Client: The target is the THUMP domain of a probable tRNA sulfurtransferase from Levilactobacillus brevis.

Target sequence: TAVMDRLKGVFGIENFSPSVKVEKDIAAIKATALAMVQEIFTPGMTFKINTRRQDKQFEYDTNHLNDLLGGYILENVPGIQVKMKQPDLTLRVEVRLNGVFLSGQT

Starting minibinder: NLLPLYQPIFPEIIEFIEFMFPDFDGNVKFNINDDGNLEVTFTDKKGQERMITFKFDKEKLLKFLQQ

Folding the sequences together gives this model.
Amino acid sequence: TAVMDRLKGVFGIENFSPSVKVEKDIAAIKATALAMVQEIFTPGMTFKINTRRQDKQFEYDTNHLNDLLGGYILENVPGIQVKMKQPDLTLRVEVRLNGVFLSGQT
Amino acid sequence: NLLPLYQPIFPEIIEFIEFMFPDFDGNVKFNINDDGNLEVTFTDKKGQERMITFKFDKEKLLKFLQQ
């Protein structure tokens, strides 16, 4: 688009990464993560979860979140596979004081 | 705080958000994250909070700002 061309060509934007903010509730985090994966899922797709925590006091630590979200997606998206190197989708999860931010990187 | 340095591009960022998310409420918050990238937070027309992170080529950005 014209505005994106200007942002890249004049202002020096290399890329942009949209994310969705959810409340700090594991059920909400799981539901949003699943919805994001389902929107782009194709048979045979591979994925991983990449969690970063700025809020170190959050109830679930990095490994626990990775396991909970990864397991939930595996249970609910038949045919999806986990791949840690060069997956088709990296679901990024960032835990902050004011919320959890989810984004998909392909 | 490097946020004021980015202020000349805010109108273009808002125009991009209006293109991608028609009818958002027009309220945006700008921030620089720990990686030095521009974060823009807003609410779409359905009430969903969203954030877009923009990464800049530092050399091109500095050239633009120095003009």
């Amino acid at each position: 688009t014209a505005v994106m061309d200007r942002l890249k060509g004049v202002f020096g934007i290399e890329n942009f990464s949209p994310s969705v903010k959810v409340e700090k509730d594991i059920a909400a985090i799981k539901a949003t993560a699943l919805a994001m994966v389902q929107e782009i899922f194709t048979p045979g797709m591979t994925f991983k979860i990449n969690t970063r925590r700025q809020d170190k006091q959050f109830e679930y630590d990095t490994n626990h979140l990775n396991d909970l979200l990864g397991g939930y997606i595996l249970e609910n998206v038949p045919g999806i596979q986990v791949k840690m190197k060069q997956p088709d989708l990296t679901l990024r999860v960032e835990v902050r004081l004011n919320g959890v931010f989810l984004s998909g990187q392909t | 705080n490097l946020l004021p340095l980015y202020q000349p591009i805010f109108p273009e960022i808002i125009e991009f958000i209006e293109f991608m998310f028609p009818d958002f409420d027009g309220n945006v918050k700008f921030n620089i994250n720990d990686d030095g990238n521009l974060e823009v937070t807003f609410t779409d027309k359905k009430g969903q909070e969203r954030m877009i992170t923009f990464k800049f080529d530092k050399e091109k950005l500095l050239k633009f700002l120095q003009q």

Consultant: The structures and every change in binding discussed here are computed predictions, unconfirmed by measurement.

Client: The first round makes the binder edits R50→K/F64→Y. What happens?

Consultant: Binder R50 grazes target S19 and V20, while F64, in helix 2, rests on target V10 and F11. The pair is predicted to be harmful. K50 grazes only S19, and Y64 loses V10. A hydroxyl may suit that greasy patch poorly, though either edit could be responsible. The starting sequence remains the working design, which changes only when a round improves on it.

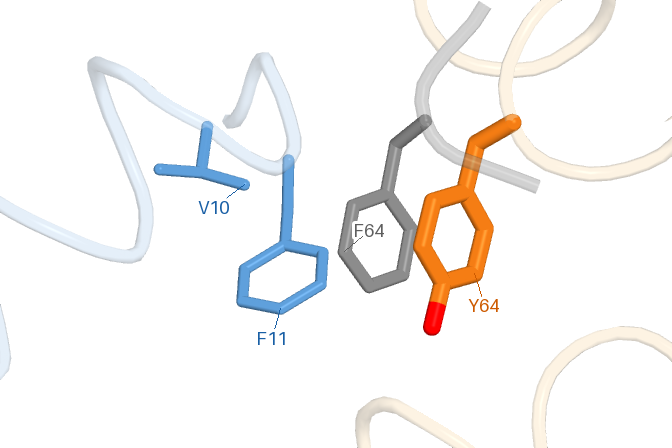
Binder F64→Y beside target V10 and F11, with the old side chain gray, the new one orange and target residues blue. Throughout, dashed lines are the polar contacts of just the one model drawn; the text goes by what most predictions agree on, which may be fewer bonds.

Client: What about E15→F/F54→L?

Consultant: In binder helix 1, E15 touches target V3 and forms a salt bridge with R6. F54, on strand 3, lies against target I13 and F16. This variant is far less likely to bind, by the model. It has no reliable placement on the target, so blaming the lost charge or ring is only an inference.

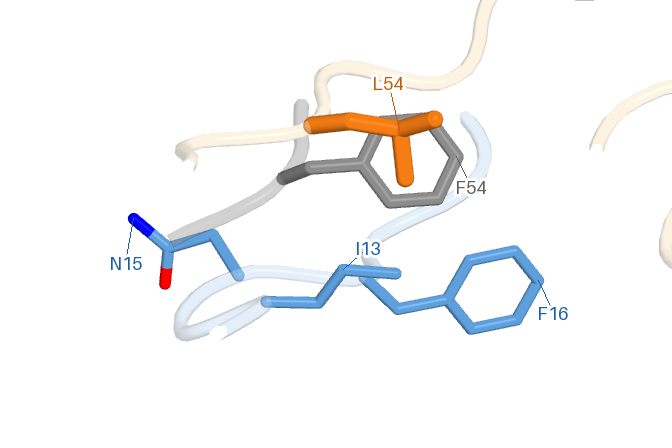
Binder F54→L with target I13, N15 and F16.

Client: And D57→N/L61→Y?

Consultant: The binder's loop residue D57 shares a backbone hydrogen bond with target G12 but sits against the negatively charged E14. L61, in helix 2, hardly reaches target F11. These edits are predicted to boost binding, and both enter the working design. N57 keeps the backbone bond and hydrogen-bonds to E14, while Y61 packs against F11. Relieved repulsion and fuller packing probably outweigh losses elsewhere, including binder E12's salt bridge to target R6.

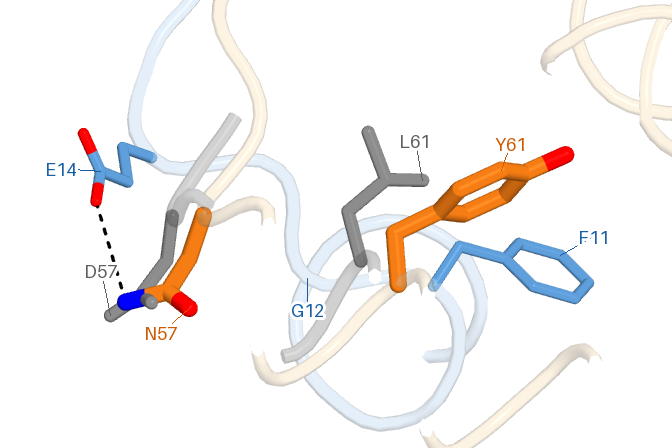
Binder D57→N/L61→Y with target F11, G12 and E14.

Client: How does F16→M/D44→L fare?

Consultant: Binder F16, in helix 1, nestles among target V3, M4, L7 and F16, whereas D44, on strand 2, has no steady partner. The round is predicted to be very harmful. M16 retains only V3 and L7, and L44 finds no partner either. Losing the broad aromatic surface is the likelier cause, although binder Q48 and K55 also lose interactions.

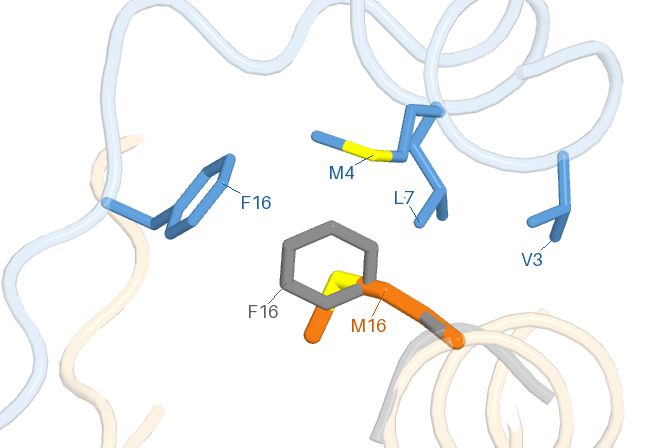
Binder F16→M among target V3, M4, L7 and F16.

Client: Suppose the pairing is F16→M/Y61→F.

Consultant: Binder F16 starts in that same cluster, with Y61 against target F11. Binding is predicted to diminish sharply. M16 reaches target V3, M4 and L7 but misses target F16, and F61 only brushes F11. Binder M20 picks up target F16, apparently without compensating.

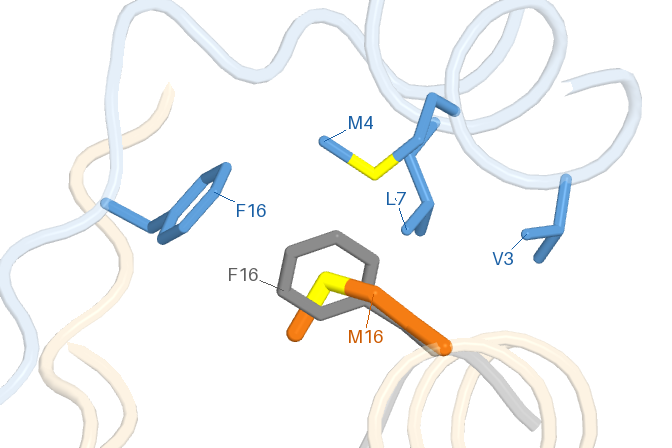
Target V3, M4, L7 and F16 around binder F16→M.

Client: What does F16→I/N57→D do?

Consultant: It replaces the binder's ring in that cluster and the amide bonded to target E14. By the model, the result is much less likely to bind. I16 touches only target L7, and D57 again puts a negative charge beside E14. Sparse packing and renewed repulsion plausibly both contribute.

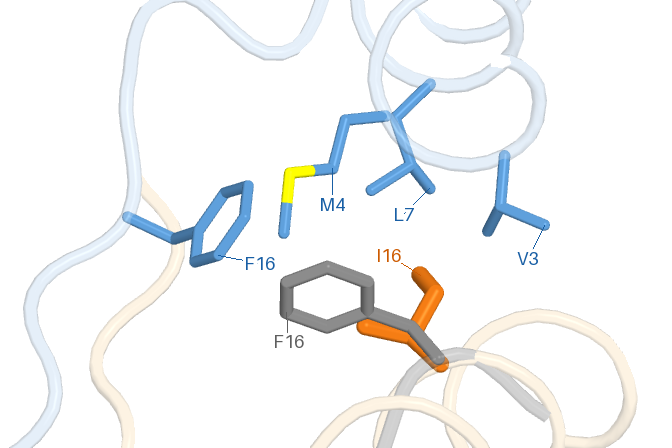
Binder F16→I among target V3, M4, L7 and F16.

Client: How about E15→N/M51→E?

Consultant: Binder E15 engages target V3 and R6. M51, on strand 3, pairs its backbone with target S19 and leans on S19 and F101. The edits are predicted to be strongly harmful. N15 has no steady contact, while E51 keeps the backbone pairing and F101 and adds a salt bridge to target R96. That bridge may fail to repay the loss at position 15, or glutamate may itself sit poorly beside a ring.

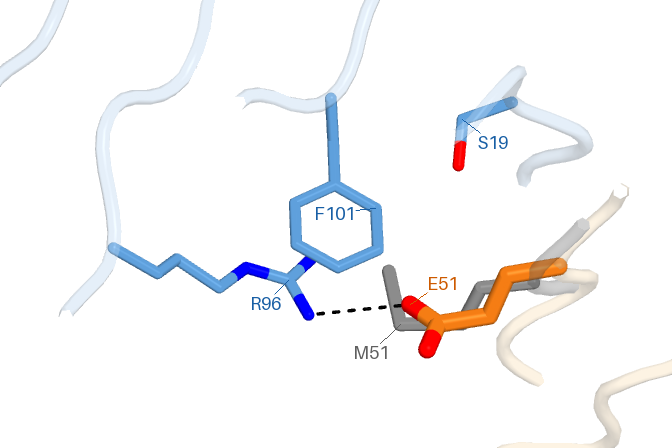
Binder M51→E with target S19, R96 and F101.

Client: And F56→M/F64→V?

Consultant: Binder F56, on strand 3, covers target F11 and I13, and F64 covers target V10 and F11. This pair is predicted to be harmless but no better, so it is not kept. M56 holds I13 and V64 holds V10, both giving up F11. Smaller hydrophobic residues seem tolerable here, perhaps because binder I9 and Y61 still cover target F11.

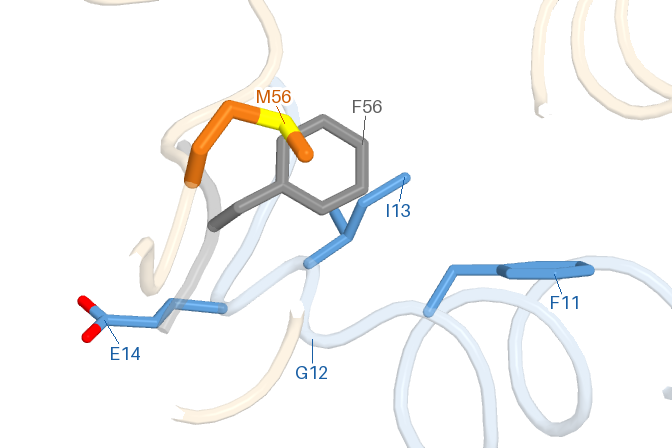
Binder F56→M beside target F11, G12, I13 and E14.

Client: What comes of F54→Y/N57→L?

Consultant: Binder F54 sits on target I13 and F16, and N57 bonds to target G12 and E14. A large drop in binding is predicted, with no trustworthy structure to inspect. Tyrosine might bury an unsatisfied hydroxyl, and leucine's side chain cannot hydrogen-bond to E14.

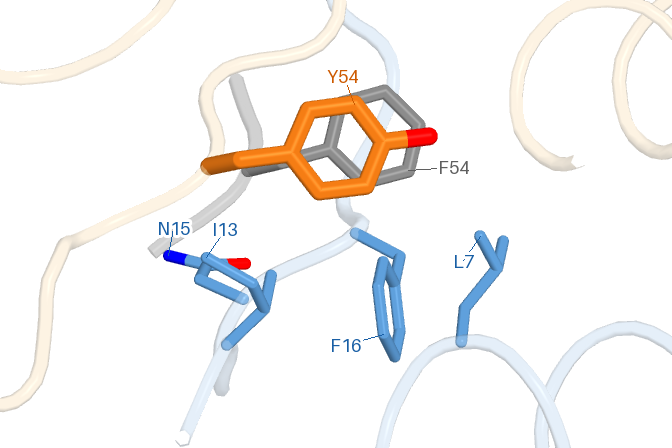
Binder F54→Y with target L7, I13, N15 and F16.

Client: What about E15→D/M51→Y?

Consultant: Binder E15 meets target V3 and R6, and M51 meets target S19 and F101. The model makes this variant far less likely to bind and cannot place it with confidence. Aspartate may be too short or tyrosine too bulky, but there are no contacts to settle it.

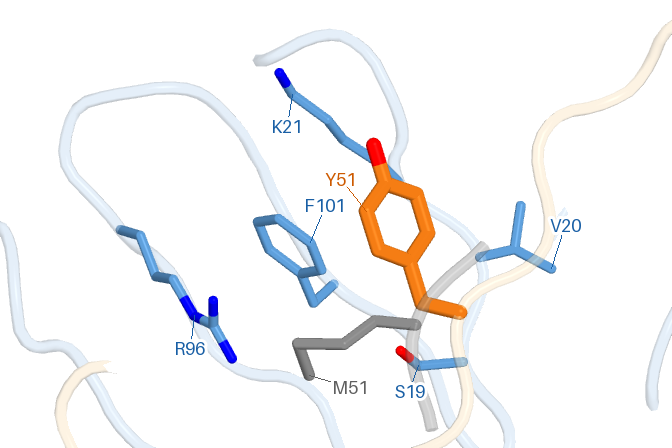
Binder M51→Y with target S19, V20, K21, R96 and F101.

Client: And if the edits are E15→R/F64→Y?

Consultant: Binder E15 pairs with target R6 and touches V3, while F64 rests on target V10 and F11. The combination is predicted to diminish binding. R15 loses V3 and brings a positive charge near R6, whereas Y64 keeps both partners this time. Repulsion is a natural suspect, though both rounds containing Y64 fare worse.

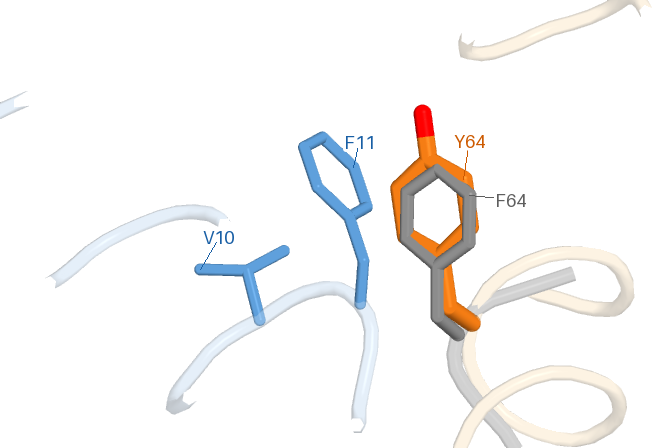
Binder F64→Y against target V10 and F11.

Client: How does D34→K/T43→K turn out?

Consultant: Binder D34, in a loop, skims target Q54, and T43, on strand 2, has no lasting contact. The change is predicted to be harmless, without gain, and the working design stands. K34 settles against Q54, K43 stays free, and binder D35 loses its salt bridge to target R52. These effects may cancel or simply matter little.

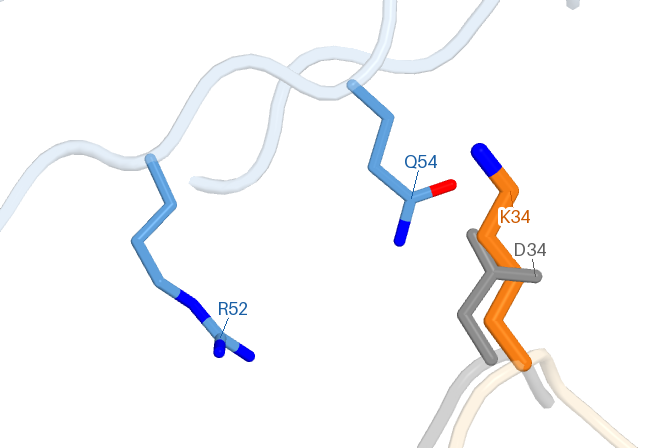
Binder D34→K near target R52 and Q54.

Client: What happens with I52→T/N57→Y?

Consultant: On binder strand 3, I52 contacts target F16 and P18, while N57 hydrogen-bonds to target E14. This round is predicted to be very harmful. T52 keeps both neighbours, and Y57 still touches E14 but loses the hydrogen bond to it. That loss, or a polar threonine on a hydrophobic surface, could explain the drop.

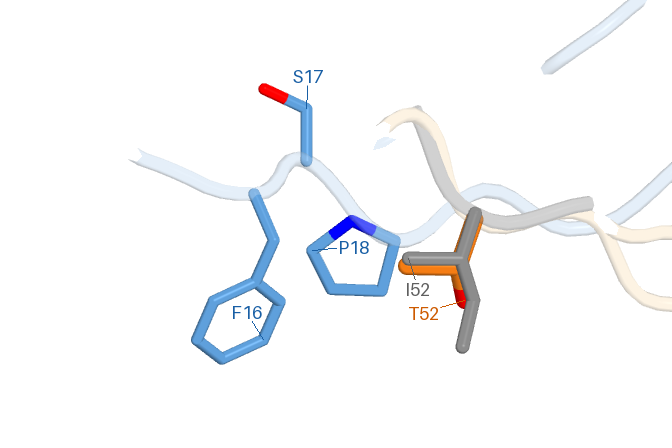
Binder I52→T with target F16, S17 and P18.

Client: And F16→G/R50→A?

Consultant: Binder F16 fills the space among target V3, M4, L7 and F16, while R50 only skirts target S19 and V20. Binding is predicted to diminish greatly, and no dependable complex emerges. Glycine removes the whole side chain and tends to loosen helices, making it the likelier culprit.

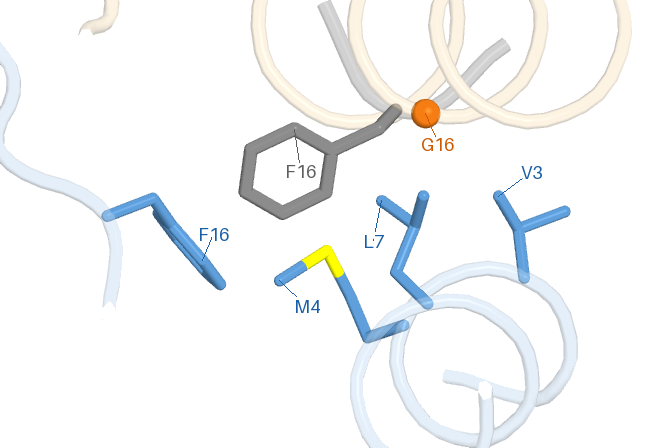
Binder F16→G among target V3, M4, L7 and F16.

Client: What is the prediction for N33→E/F54→I?

Consultant: Binder N33, on strand 1, scarcely meets target R96, and F54 lies on target I13 and F16. The variant is much less likely to bind, by the model. E33 gains a salt bridge to R96 and I54 keeps both partners, so those contacts do not explain it. Elsewhere, binder D35 loses target R52 and binder F56 loses target F11, perhaps reflecting a disturbed fit.

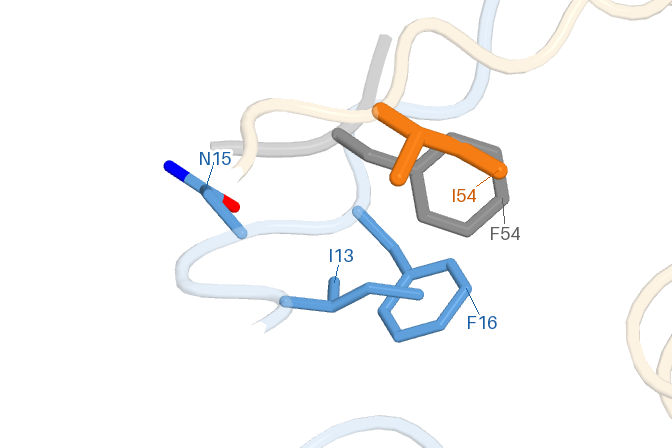
Binder F54→I with target I13, N15 and F16.

Client: How about E39→L/K55→H?

Consultant: Binder E39, on strand 2, forms a salt bridge with target R96. K55, on strand 3, forms one with target E14 and pairs with the backbone of E14 and N15. Replacing them is predicted to be highly harmful. The binder's position becomes uncertain, possibly because two complementary charges disappear together.

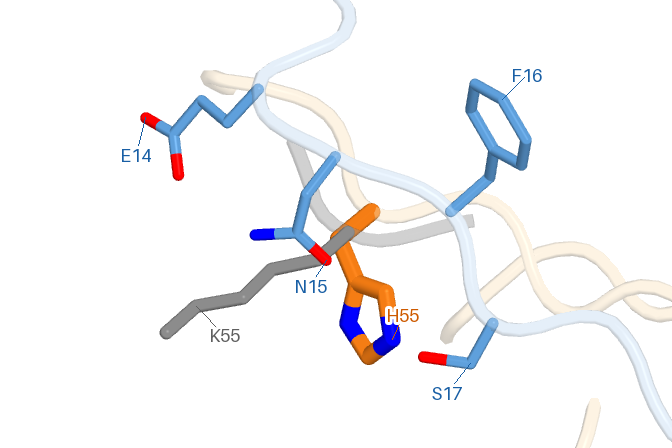
Binder K55→H beside target E14, N15, F16 and S17.

Client: And R50→E/K55→E?

Consultant: On binder strand 3, R50 lightly touches target S19 and V20, and K55 offsets the charge of target E14. The reversals are predicted to diminish binding severely. E50 grazes only S19, while E55 keeps its backbone bonds and touches target N15 but loses the salt bridge. An acid probably makes a poor neighbour for E14, though E50 may share the blame.

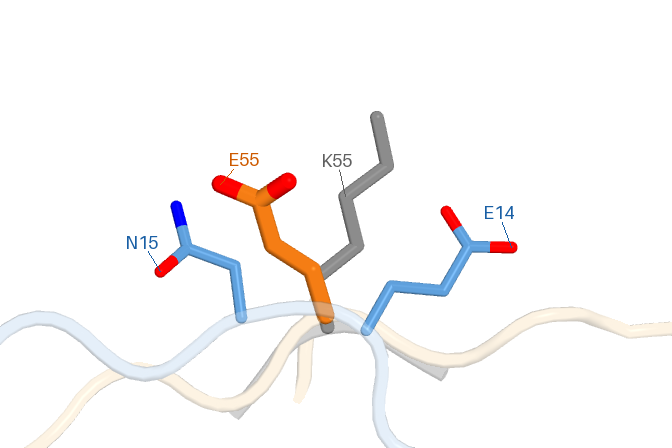
Binder K55→E with target E14 and N15.

Client: What does M51→K/F54→I give?

Consultant: Binder M51 leans on target S19 and F101, and F54 on target I13 and F16. By the model, this design is far less likely to bind, and its placement is unresolved. Lysine might repel target R96, and isoleucine may fill the ring's space poorly.

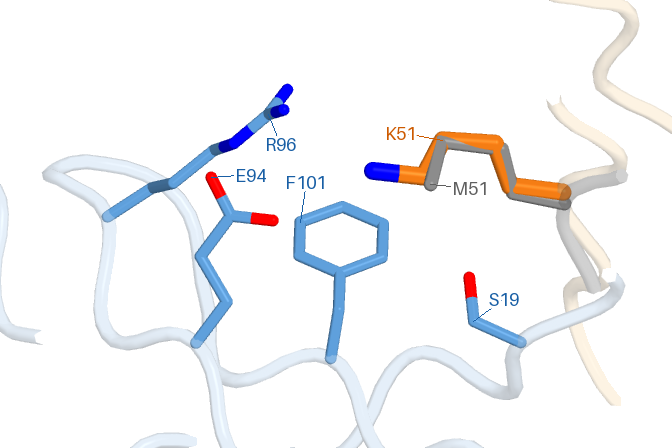
Binder M51→K with target S19, E94, R96 and F101.

Client: What about F19→L/T41→F?

Consultant: Binder F19, in helix 1, touches target T1, while T41, on strand 2, has no steady partner. The pair is predicted to be helpful and joins the working design. L19 now meets target V3, and F41 packs against target F101. Binder E12 regains its salt bridge to target R6, and binder M20 reaches target F16. Wider hydrophobic coverage is a plausible reason, though neither edit can be credited alone.

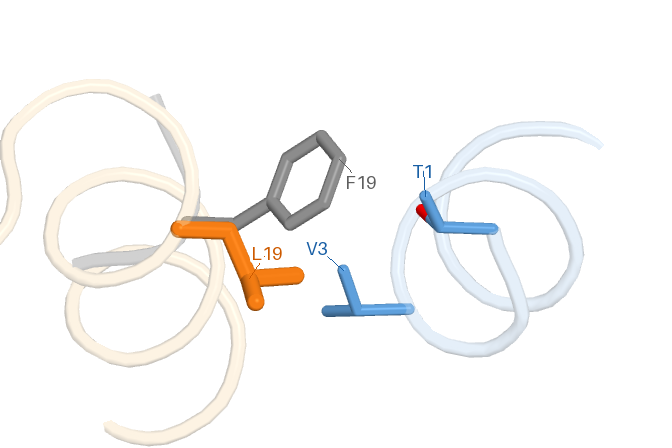
Binder F19→L beside target T1 and V3.

Client: Which design comes out best overall?

Consultant: The one carrying F19→L/T41→F/D57→N/L61→Y. By the model, it is far more likely to bind than the starting design, and its interface is predicted with confidence.

Final sequence: NLLPLYQPIFPEIIEFIELMFPDFDGNVKFNINDDGNLEVFFTDKKGQERMITFKFNKEKYLKFLQQ

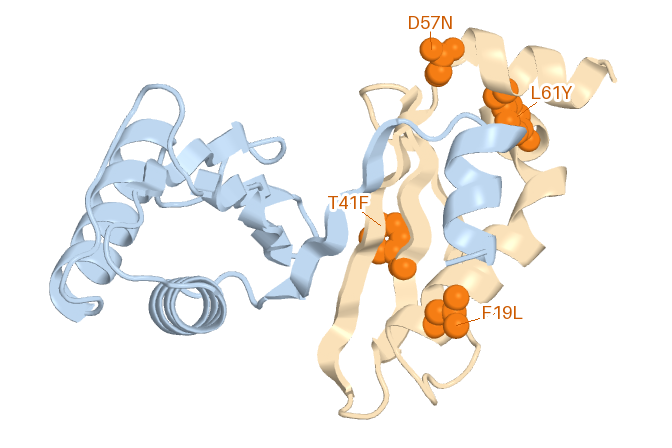
The whole final complex, with the target pale blue, the binder pale orange and side chains that differ from the start as orange spheres.

Client: So what does this target want from a binder?

Consultant: The predictions favor a binder strand, running from E49 through K55 into loop residue 57, that pairs backbone to backbone with the target between G12 and K21. Hydrophobic side chains surround it. Binder F16 fills the cluster of target V3, M4, L7 and F16, while binder I52 and F54 cover target I13, F16 and P18. Binder M51 and F41 meet target F101, L19 meets target V3, and Y61 meets target F11. Binder positions 56 and 64 appear to accept smaller hydrophobic residues.

Among polar positions, the predictions favor binder glutamates at 15 and 39, facing target R6 and R96, and lysine at 55 with a neutral amide at 57, facing target E14. They argue against replacing binder F16 or F54, placing like charges beside target R6 or E14, or expecting a new salt bridge to repay lost packing. Because every round combines edits, these preferences for single positions remain inferences.